# Fitting a nanobody to the strands of peptide deformylase

An exposed stretch of β-strands poses a mixed chemical problem. Nonpolar side chains lie among charged ones, and any backbone group that a binder shields from water needs a new hydrogen-bond partner. Here the strands belong to peptide deformylase from Actinomarinicola tropica, and the binder is a nanobody. All structures and binding outcomes below are computed, not measured.

Target sequence: MLPAPVLSTRAEEVTAFGAESRALADDLLDTMRASAHSVGIAAPQIGVGLRAFALDVTGHKKADSCHGEVVLFNPEVVLATGRDVGREGCMSVPDLTGDVARRTHVVVRGLDPDGVERVLECNAFEARAVQHEIDHLDGHLFLDRVVAADRVFPRRVYR

Starting nanobody: EVQLVESGGGLVQAGDSLRLSCTASGRLSRLDIIAWFRQAPGKEREFVSVIAVGFSLADYADSVRGRFSISADSAKNTVYLQMNSLKPEDTAVYYCAVPKGPNSDRYEREDFYGHWGQGTQVTVSS

The two are predicted to dock like this:
């Protein structure tokens, strides 16, 4: 419940790709798949202070772009445009949601678990999700970005 | 290090069009961003447009939206600014620029850019 120090610290870049990076990717994917409602997870959320996240927005009603199941290392926003406010929550803050402004179109690049370059052009919900996960790598939670203090809400159960 | 050269400026009448070019020395990656700024006499430099080279993603200042169009030709290491329906208020020196480092989502801010061209003068007479 209390944020671990790793969640409030900028994560470090991954410099070597092999068995260890593949194992981290597997751990991220396993954690994401085990959650019924999670579309993404960042390494700091599983206690690892490295710049990696997993994401899969497949089937989400608000998704437009969708790259399927992706693990991205050392992600870097190339350009982000547009603005929209939307409700966010995450596993690390289980009791709260909030209204967060995000960019609606994002080009992000990074490396896959084998160190091969990936470039993702994301919009709508996928763009929101990617920015949410990159925030974790920078030591931020969605609560740091809510549009106003009175736009933080108790979490509701959605079906 | 990237060096940037602008060209295509000149004296035109209100309502005319011009196309500016920004040619980079060295390789443009399809992932680089290039921005245009302009500076009128006695004013601070202001954002005009930005493009992610290799993608269709671009943005514009409100004052030029709908009149200006930014594009890139990666094979020629060149970014273009097509300026239509020019107004006297568009009179300025136009500069292209690249960010100090990777990944700026604050692309409208002058202080995120570290490499600037020398500029090309655009003058729009009424």
């Amino acid at each position: 419940m209390l944020p671990a120090p790793v969640l409030s610290t900028r994560a470090e870049e991954v410099t070597a790709f092999g068995a260890e990076s593949r194992a981290l990717a597997d751990d991220l994917l396993d954690t994401m798949r085990a959650s019924a409602h999670s579309v993404g997870i960042a390494a700091p959320q599983i206690g690892v202070g490295l710049r990696a996240f997993a994401l899969d927005v497949t089937g989400h009603k608000k998704a437009d772009s969708c790259h399927g199941e992706v693990v991205l290392f050392n992600p870097e926003v190339v350009l982000a445009t547009g603005r929209d406010v939307g409700r966010e929550g995450c596993m690390s803050v289980p009791d709260l949601t909030g209204d967060v402004a995000r960019r609606t179109h994002v080009v992000v690049r990074g490396l896959d678990p084998d160190g091969v370059e990936r470039v993702l052009e994301c919009n709508a919900f996928e763009a929101r999700a990617v920015q949410h996960e990159i925030d974790h790598l920078d030591g931020h939670l969605f609560l740091d970005r809510v549009v106003a203090a009175d736009r933080v809400f108790p979490r509701r159960v959605y079906r | 290090e990237v060096q940037l050269v602008e060209s295509g400026g000149g004296l035109v009448q209100a309502g005319d069009s011009l196309r500016l070019s920004c040619t980079a020395s060295g390789r443009l990656s399809r992932l680089d961003i290039i921005a245009w700024f302009r500076q009128a006499p006695g004013k601070e430099r202001e954002f005009v447009s930005v493009i992610a080279v290799g993608f269709s993603l671009a943005d514009y200042a409100d004052s030029v939206r709908g009149r200006f169009s930014i594009s890139a030709d990666s094979a020629k290491n060149t970014v273009y600014l097509q300026m239509n329906s020019l107004k006297p208020e568009d009179t300025a020196v136009y500069y292209c620029a690249v960010p100090k480092g990777p990944n700026s989502d604050r692309y409208e801010r002058e202080d995120f850019y570290g490499h600037w061209g020398q500029g090309t003068q655009v003058t729009v007479s009424s």

Residues are numbered sequentially along each chain, not by an antibody scheme. Every mutation is in the nanobody, and each candidate is built on the best design so far and compared with it.

## A58W

Problem. A58, in CDR2, only grazes target T81. If the A58W variant were built, would it be predicted to outbind the starting design?

Solution. Probably not; they would be about even, so the starting design stays. W58 merely brushes target L79 and T81, while binder D32 gains contact with target V78. The large ring apparently finds little to bury itself against.

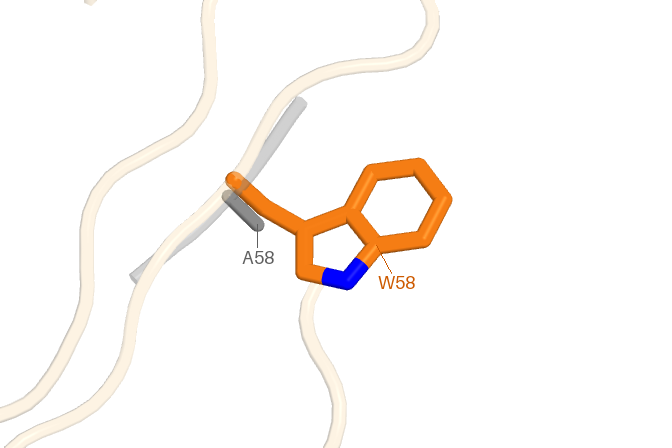
A58W, with no target residue near enough to draw; close-ups show old side chains in gray, new ones in orange and target residues in blue. Here and below, any dashes link polar atoms that lie close in one sampled model; the discussion ignores those that don't recur across predictions.

## S29Y/V50N/A52P

Problem. S29 in CDR1 has no lasting target contact, while V50 and A52 in CDR2 rest against target L79. Does S29Y/V50N/A52P lose predicted affinity?

Solution. Yes, a great deal, and it is dropped. No reliable bound structure emerges. A polar amide may suit the leucine poorly, and proline may distort CDR2, but their effects cannot be separated.

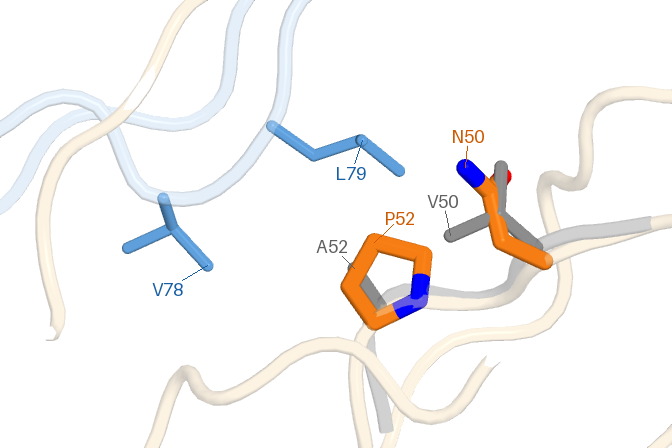
V50N and A52P beside target V78 and L79, with the variant overlaid on the earlier design's pose.

## R30I/F55E/L57M

Problem. R30 in CDR1 makes no consistent contact. In CDR2, F55 covers target V107 and V119, and L57 meets target L79, T81, H105 and V107. What is the computed binding outcome of R30I/F55E/L57M?

Solution. A large reduction, with no dependable pose, so it is discarded. One suspect is E55, which would put a charge against valines and near target E121, though the other mutations may contribute.

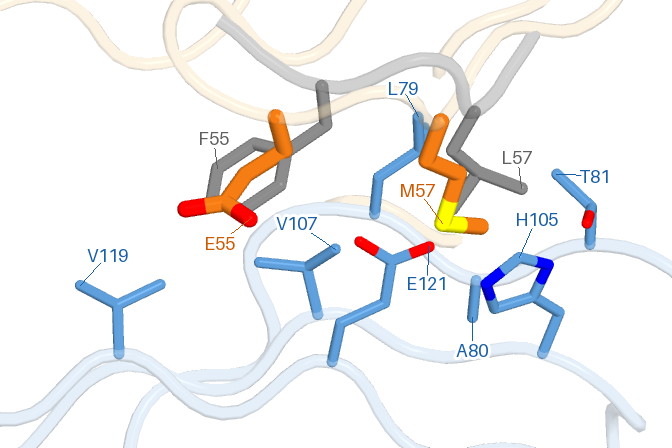
F55E and L57M with target L79, A80, T81, H105, V107, V119 and E121.

## F55L

Problem. Binder F55 spans target V107 and V119. Indicate whether F55L raises, lowers or preserves predicted binding.

Solution. It lowers it sharply, and F55 stays. Leucine keeps target V107 but loses V119. Binder Y107 gains hydrogen bonds to target R103 and the A80 backbone, without rescuing the result. Being nonpolar seems insufficient here; the ring's reach probably matters.

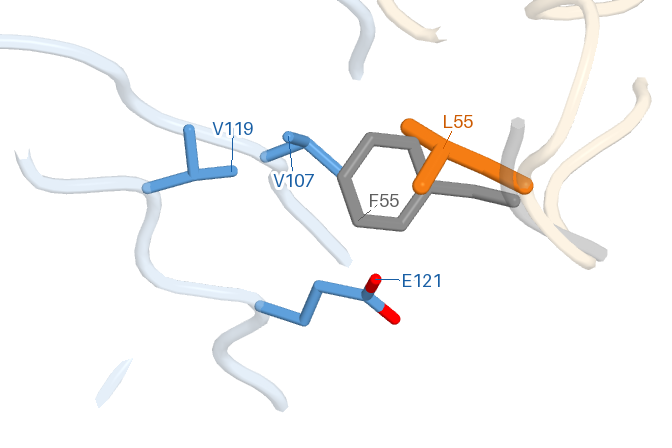
F55L with target V107, V119 and E121.

## N103L

Problem. In CDR3, N103 touches target V77 and hydrogen-bonds to the backbone of target V77 and V78. Would an N103L variant be expected to beat the starting design?

Solution. Most likely, yes, and it becomes the best design so far. L103 lies against target L79 and bonds backbone to backbone with V78. Binder S104 now touches target V77 and makes backbone bonds with V77 and V78, while binder A52 loses target L79. The loop seems to pair with the strand through its main chain, leaving the side chain free for nonpolar packing.

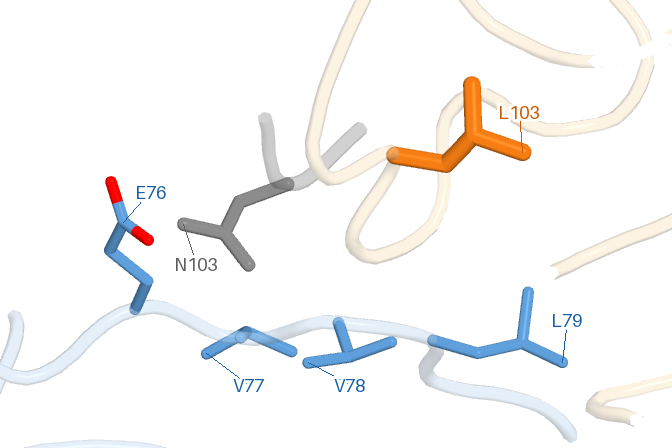
N103L with target E76, V77, V78 and L79.

## F55L/S104V

Problem. Binder F55 now contacts target V107, V119 and E121. Binder S104 touches target V77 and pairs with the backbone of V77, V78 and A80. Does F55L/S104V lose modelled affinity?

Solution. Yes, heavily; it yields no credible complex and is set aside. F55L was already costly alone, so this says little about valine at 104.

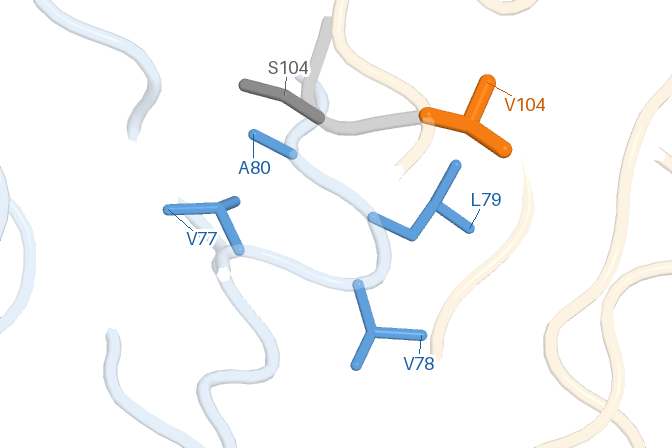
S104V with target V77, V78, L79 and A80, the variant superimposed on the earlier design's pose.

## L57R/D59G/S104V

Problem. In CDR2, L57 sits against target L79, T81, H105 and V106, and D59 against T81. Binder S104 pairs with the target strand. What is the predicted outcome of L57R/D59G/S104V?

Solution. A large reduction, without a trustworthy pose, and none of it is kept. Arginine may be too long and polar, glycine removes the side chain that met target T81, and valine could crowd the backbone pairing. Any of these might be responsible.

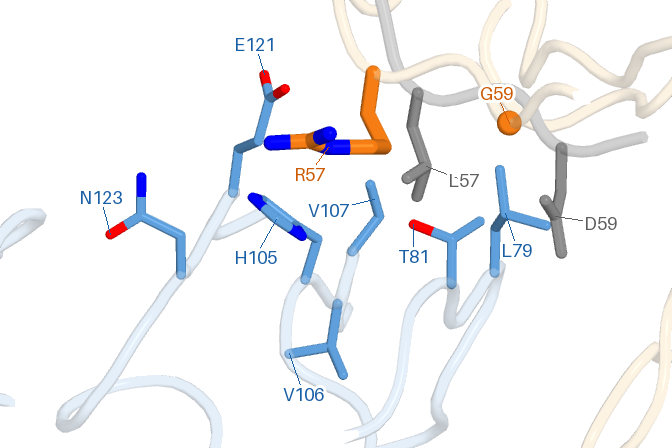
L57R and D59G with target L79, T81, H105, V106, V107, E121 and N123.

## P102K

Problem. P102 in CDR3 leans on target E76. Does P102K raise, lower or preserve computed binding?

Solution. It preserves it, and the N103L design stands. K102 touches target E76 without forming a salt bridge. Binder L103 and S104 lose backbone bonds to the target's V77–V78 stretch, while binder D105 gains contact with target A80 and binder Y107 bonds to target R103. These changes may offset one another.

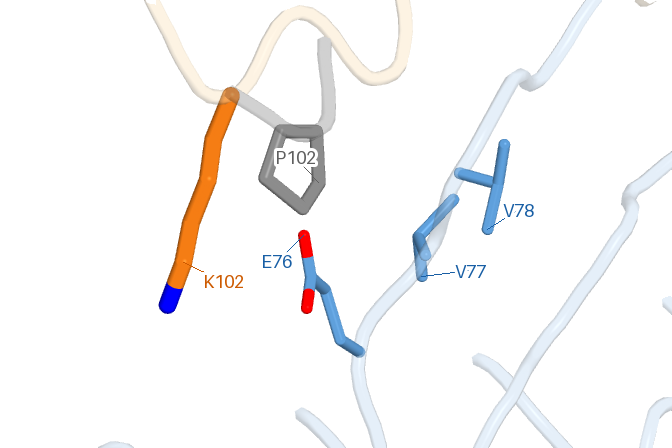
P102K with target E76, V77 and V78.

## L57V/A58K/S104G

Problem. Binder L57 contacts target L79, T81, H105 and V106, and binder A58 skims T81. Binder S104 touches target V77 and bonds to the strand's backbone. If built, would L57V/A58K/S104G be predicted to outbind the best design so far?

Solution. Most likely, yes, and all three mutations are carried forward. V57 keeps target L79, T81 and H105, exchanging V106 for V107 and E121. The backbones of binder K58 and S56 bond to target T81 and E121 respectively. G104 retains the strand pairing, while binder I33 loses target L79. Smaller side chains may let the loops settle closer, but no single mutation can take the credit.

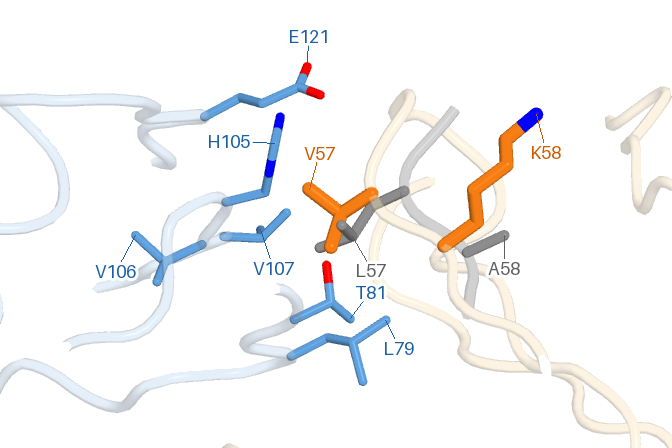
L57V and A58K with target L79, T81, H105, V106, V107 and E121.

## Y107R

Problem. Binder Y107, in CDR3, lies over target L79 and T81. Does Y107R lose predicted affinity?

Solution. Yes, affinity is lost, so tyrosine stays. The arginine holds no stable target contact, and binder K58 loses its bond to target T81. A flexible cation probably covers this patch less well than a ring, and nearby target R103 may repel it.

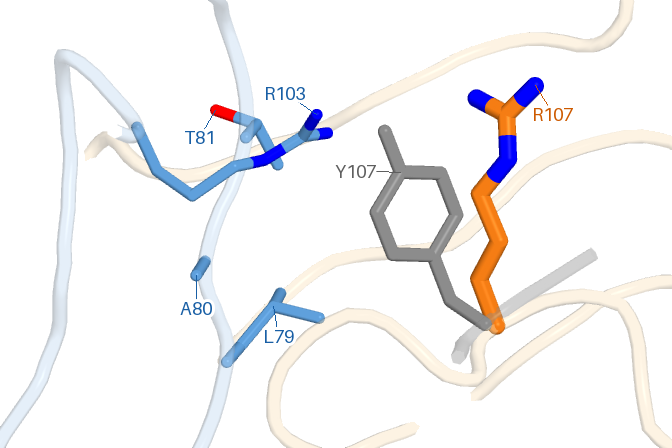
Y107R with target L79, A80, T81 and R103.

## S29F/I33V

Problem. In CDR1, S29 has no regular contact and I33 rests on target V78. What is the modelled binding outcome of S29F/I33V?

Solution. An improvement, giving a new best design so far. F29 also lacks a steady contact, and V33 only brushes target V78 and L79. Their neighbours change more: binder R30 forms a salt bridge with target E117, and binder D32 with target R109. R30 also approaches the like-charged R109, and binder L31 loses target V119. CDR1 appears to trade nonpolar packing for charge pairing.

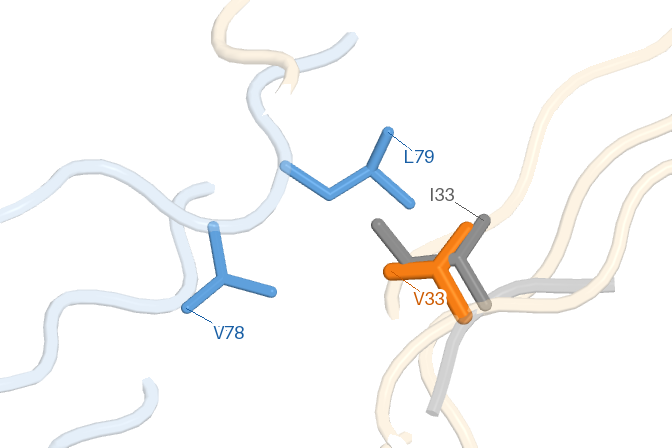
I33V with target V78 and L79.

## V33I

Problem. Binder V33 makes glancing contact with target V78 and L79. Indicate whether V33I, with F29 retained, raises, lowers or preserves predicted binding.

Solution. It lowers it, and valine stays. I33 packs against target V78 and binder L31 against target R109 and V119, but the CDR1 salt bridges vanish, along with the like-charge approach. This reversal isolates position 33: the smaller residue probably lets the loop reach its charged partners.

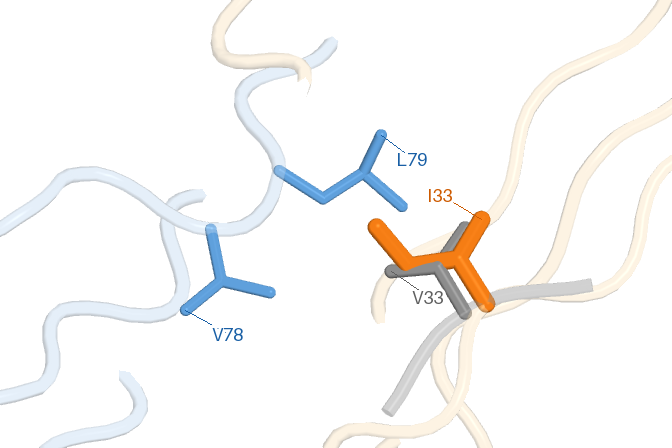
V33I with target V78 and L79.

## D32Q/V33R/F55E

Problem. Binder D32 pairs with target R109, binder V33 grazes target V78 and L79, and binder F55 covers target V107, V119 and E121. Would D32Q/V33R/F55E be expected to beat the best design so far?

Solution. Probably not; it would fall far short, and is rejected. No convincing pose is found. It removes the salt-bridging charge at 32 and brings new charges to nonpolar surfaces, so several causes are plausible.

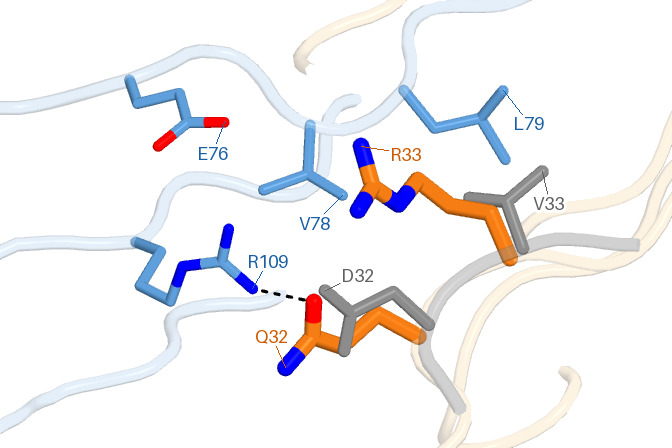
D32Q and V33R with target E76, V78, L79 and R109.

## V50S

Problem. Binder V50 sits against target L79. Does V50S lose computed affinity?

Solution. Yes, severely, and V50 stays. This mutation alone leaves no reliable complex. Serine likely gives up nonpolar cover for the leucine, or unsettles the nanobody's own packing. Either fits the earlier loss with the candidate containing V50N.

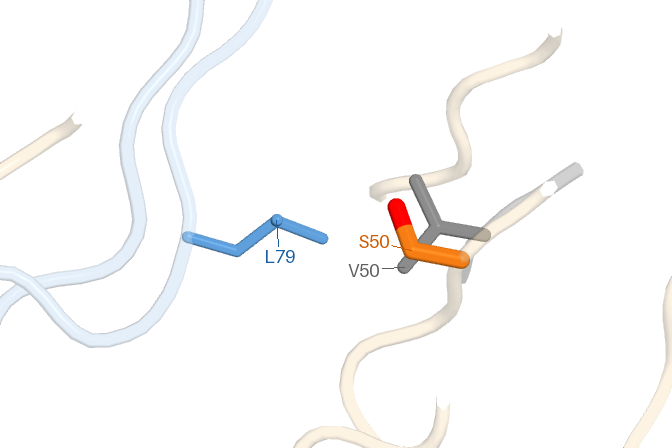
V50S with target L79.

## V57H

Problem. Binder V57 nestles among target L79, T81, H105, V107 and E121. What is the predicted binding outcome of V57H?

Solution. A large reduction, so V57 is retained. H57 keeps target L79, H105 and V107 but loses T81 and E121, and binder A52 loses target L79. A rigid, polar ring probably fits this spot less well than a compact aliphatic group.

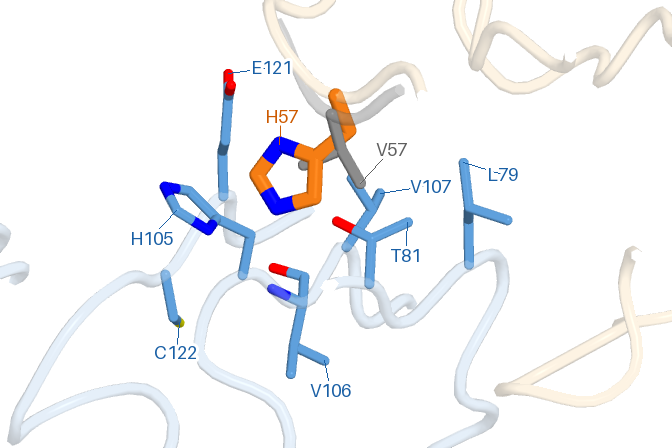
V57H with target L79, T81, H105, V106, V107, E121 and C122.

## What this target wants

The best design overall carries S29F/I33V/L57V/A58K/N103L/S104G. It is predicted to bind far better than the start, with a confidently modelled interface.

Final nanobody: EVQLVESGGGLVQAGDSLRLSCTASGRLFRLDVIAWFRQAPGKEREFVSVIAVGFSVKDYADSVRGRFSISADSAKNTVYLQMNSLKPEDTAVYYCAVPKGPLGDRYEREDFYGHWGQGTQVTVSS

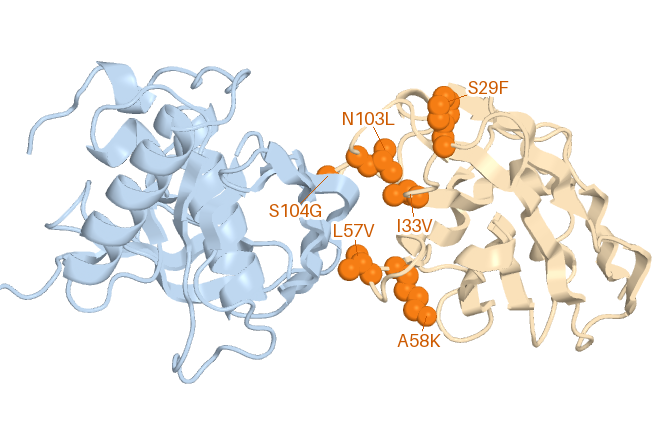
The final complex, with the target pale blue, the binder pale orange and side chains that differ from the start as orange spheres.

The predictions favor nonpolar cover around target L79, supplied by binder V50, A52, V57 and Y107, and an aromatic ring at binder 55 reaching across target V107 and V119. In CDR3 they favor leucine at 103 and main-chain pairing with target V77, V78 and A80, which glycine at 104 accommodates. In CDR1 they favor valine over isoleucine at 33, apparently so that binder R30 and D32 can pair with target E117 and R109. Hydrogen bonds from binder S56 to target E121 and binder Y107 to target R103 complete the picture.

Binder positions 58 and 102 look more tolerant. The predictions argue against polar residues at binder 50, a smaller or charged one at 55, bulky polar ones at 57, and arginine in place of the tyrosine at 107.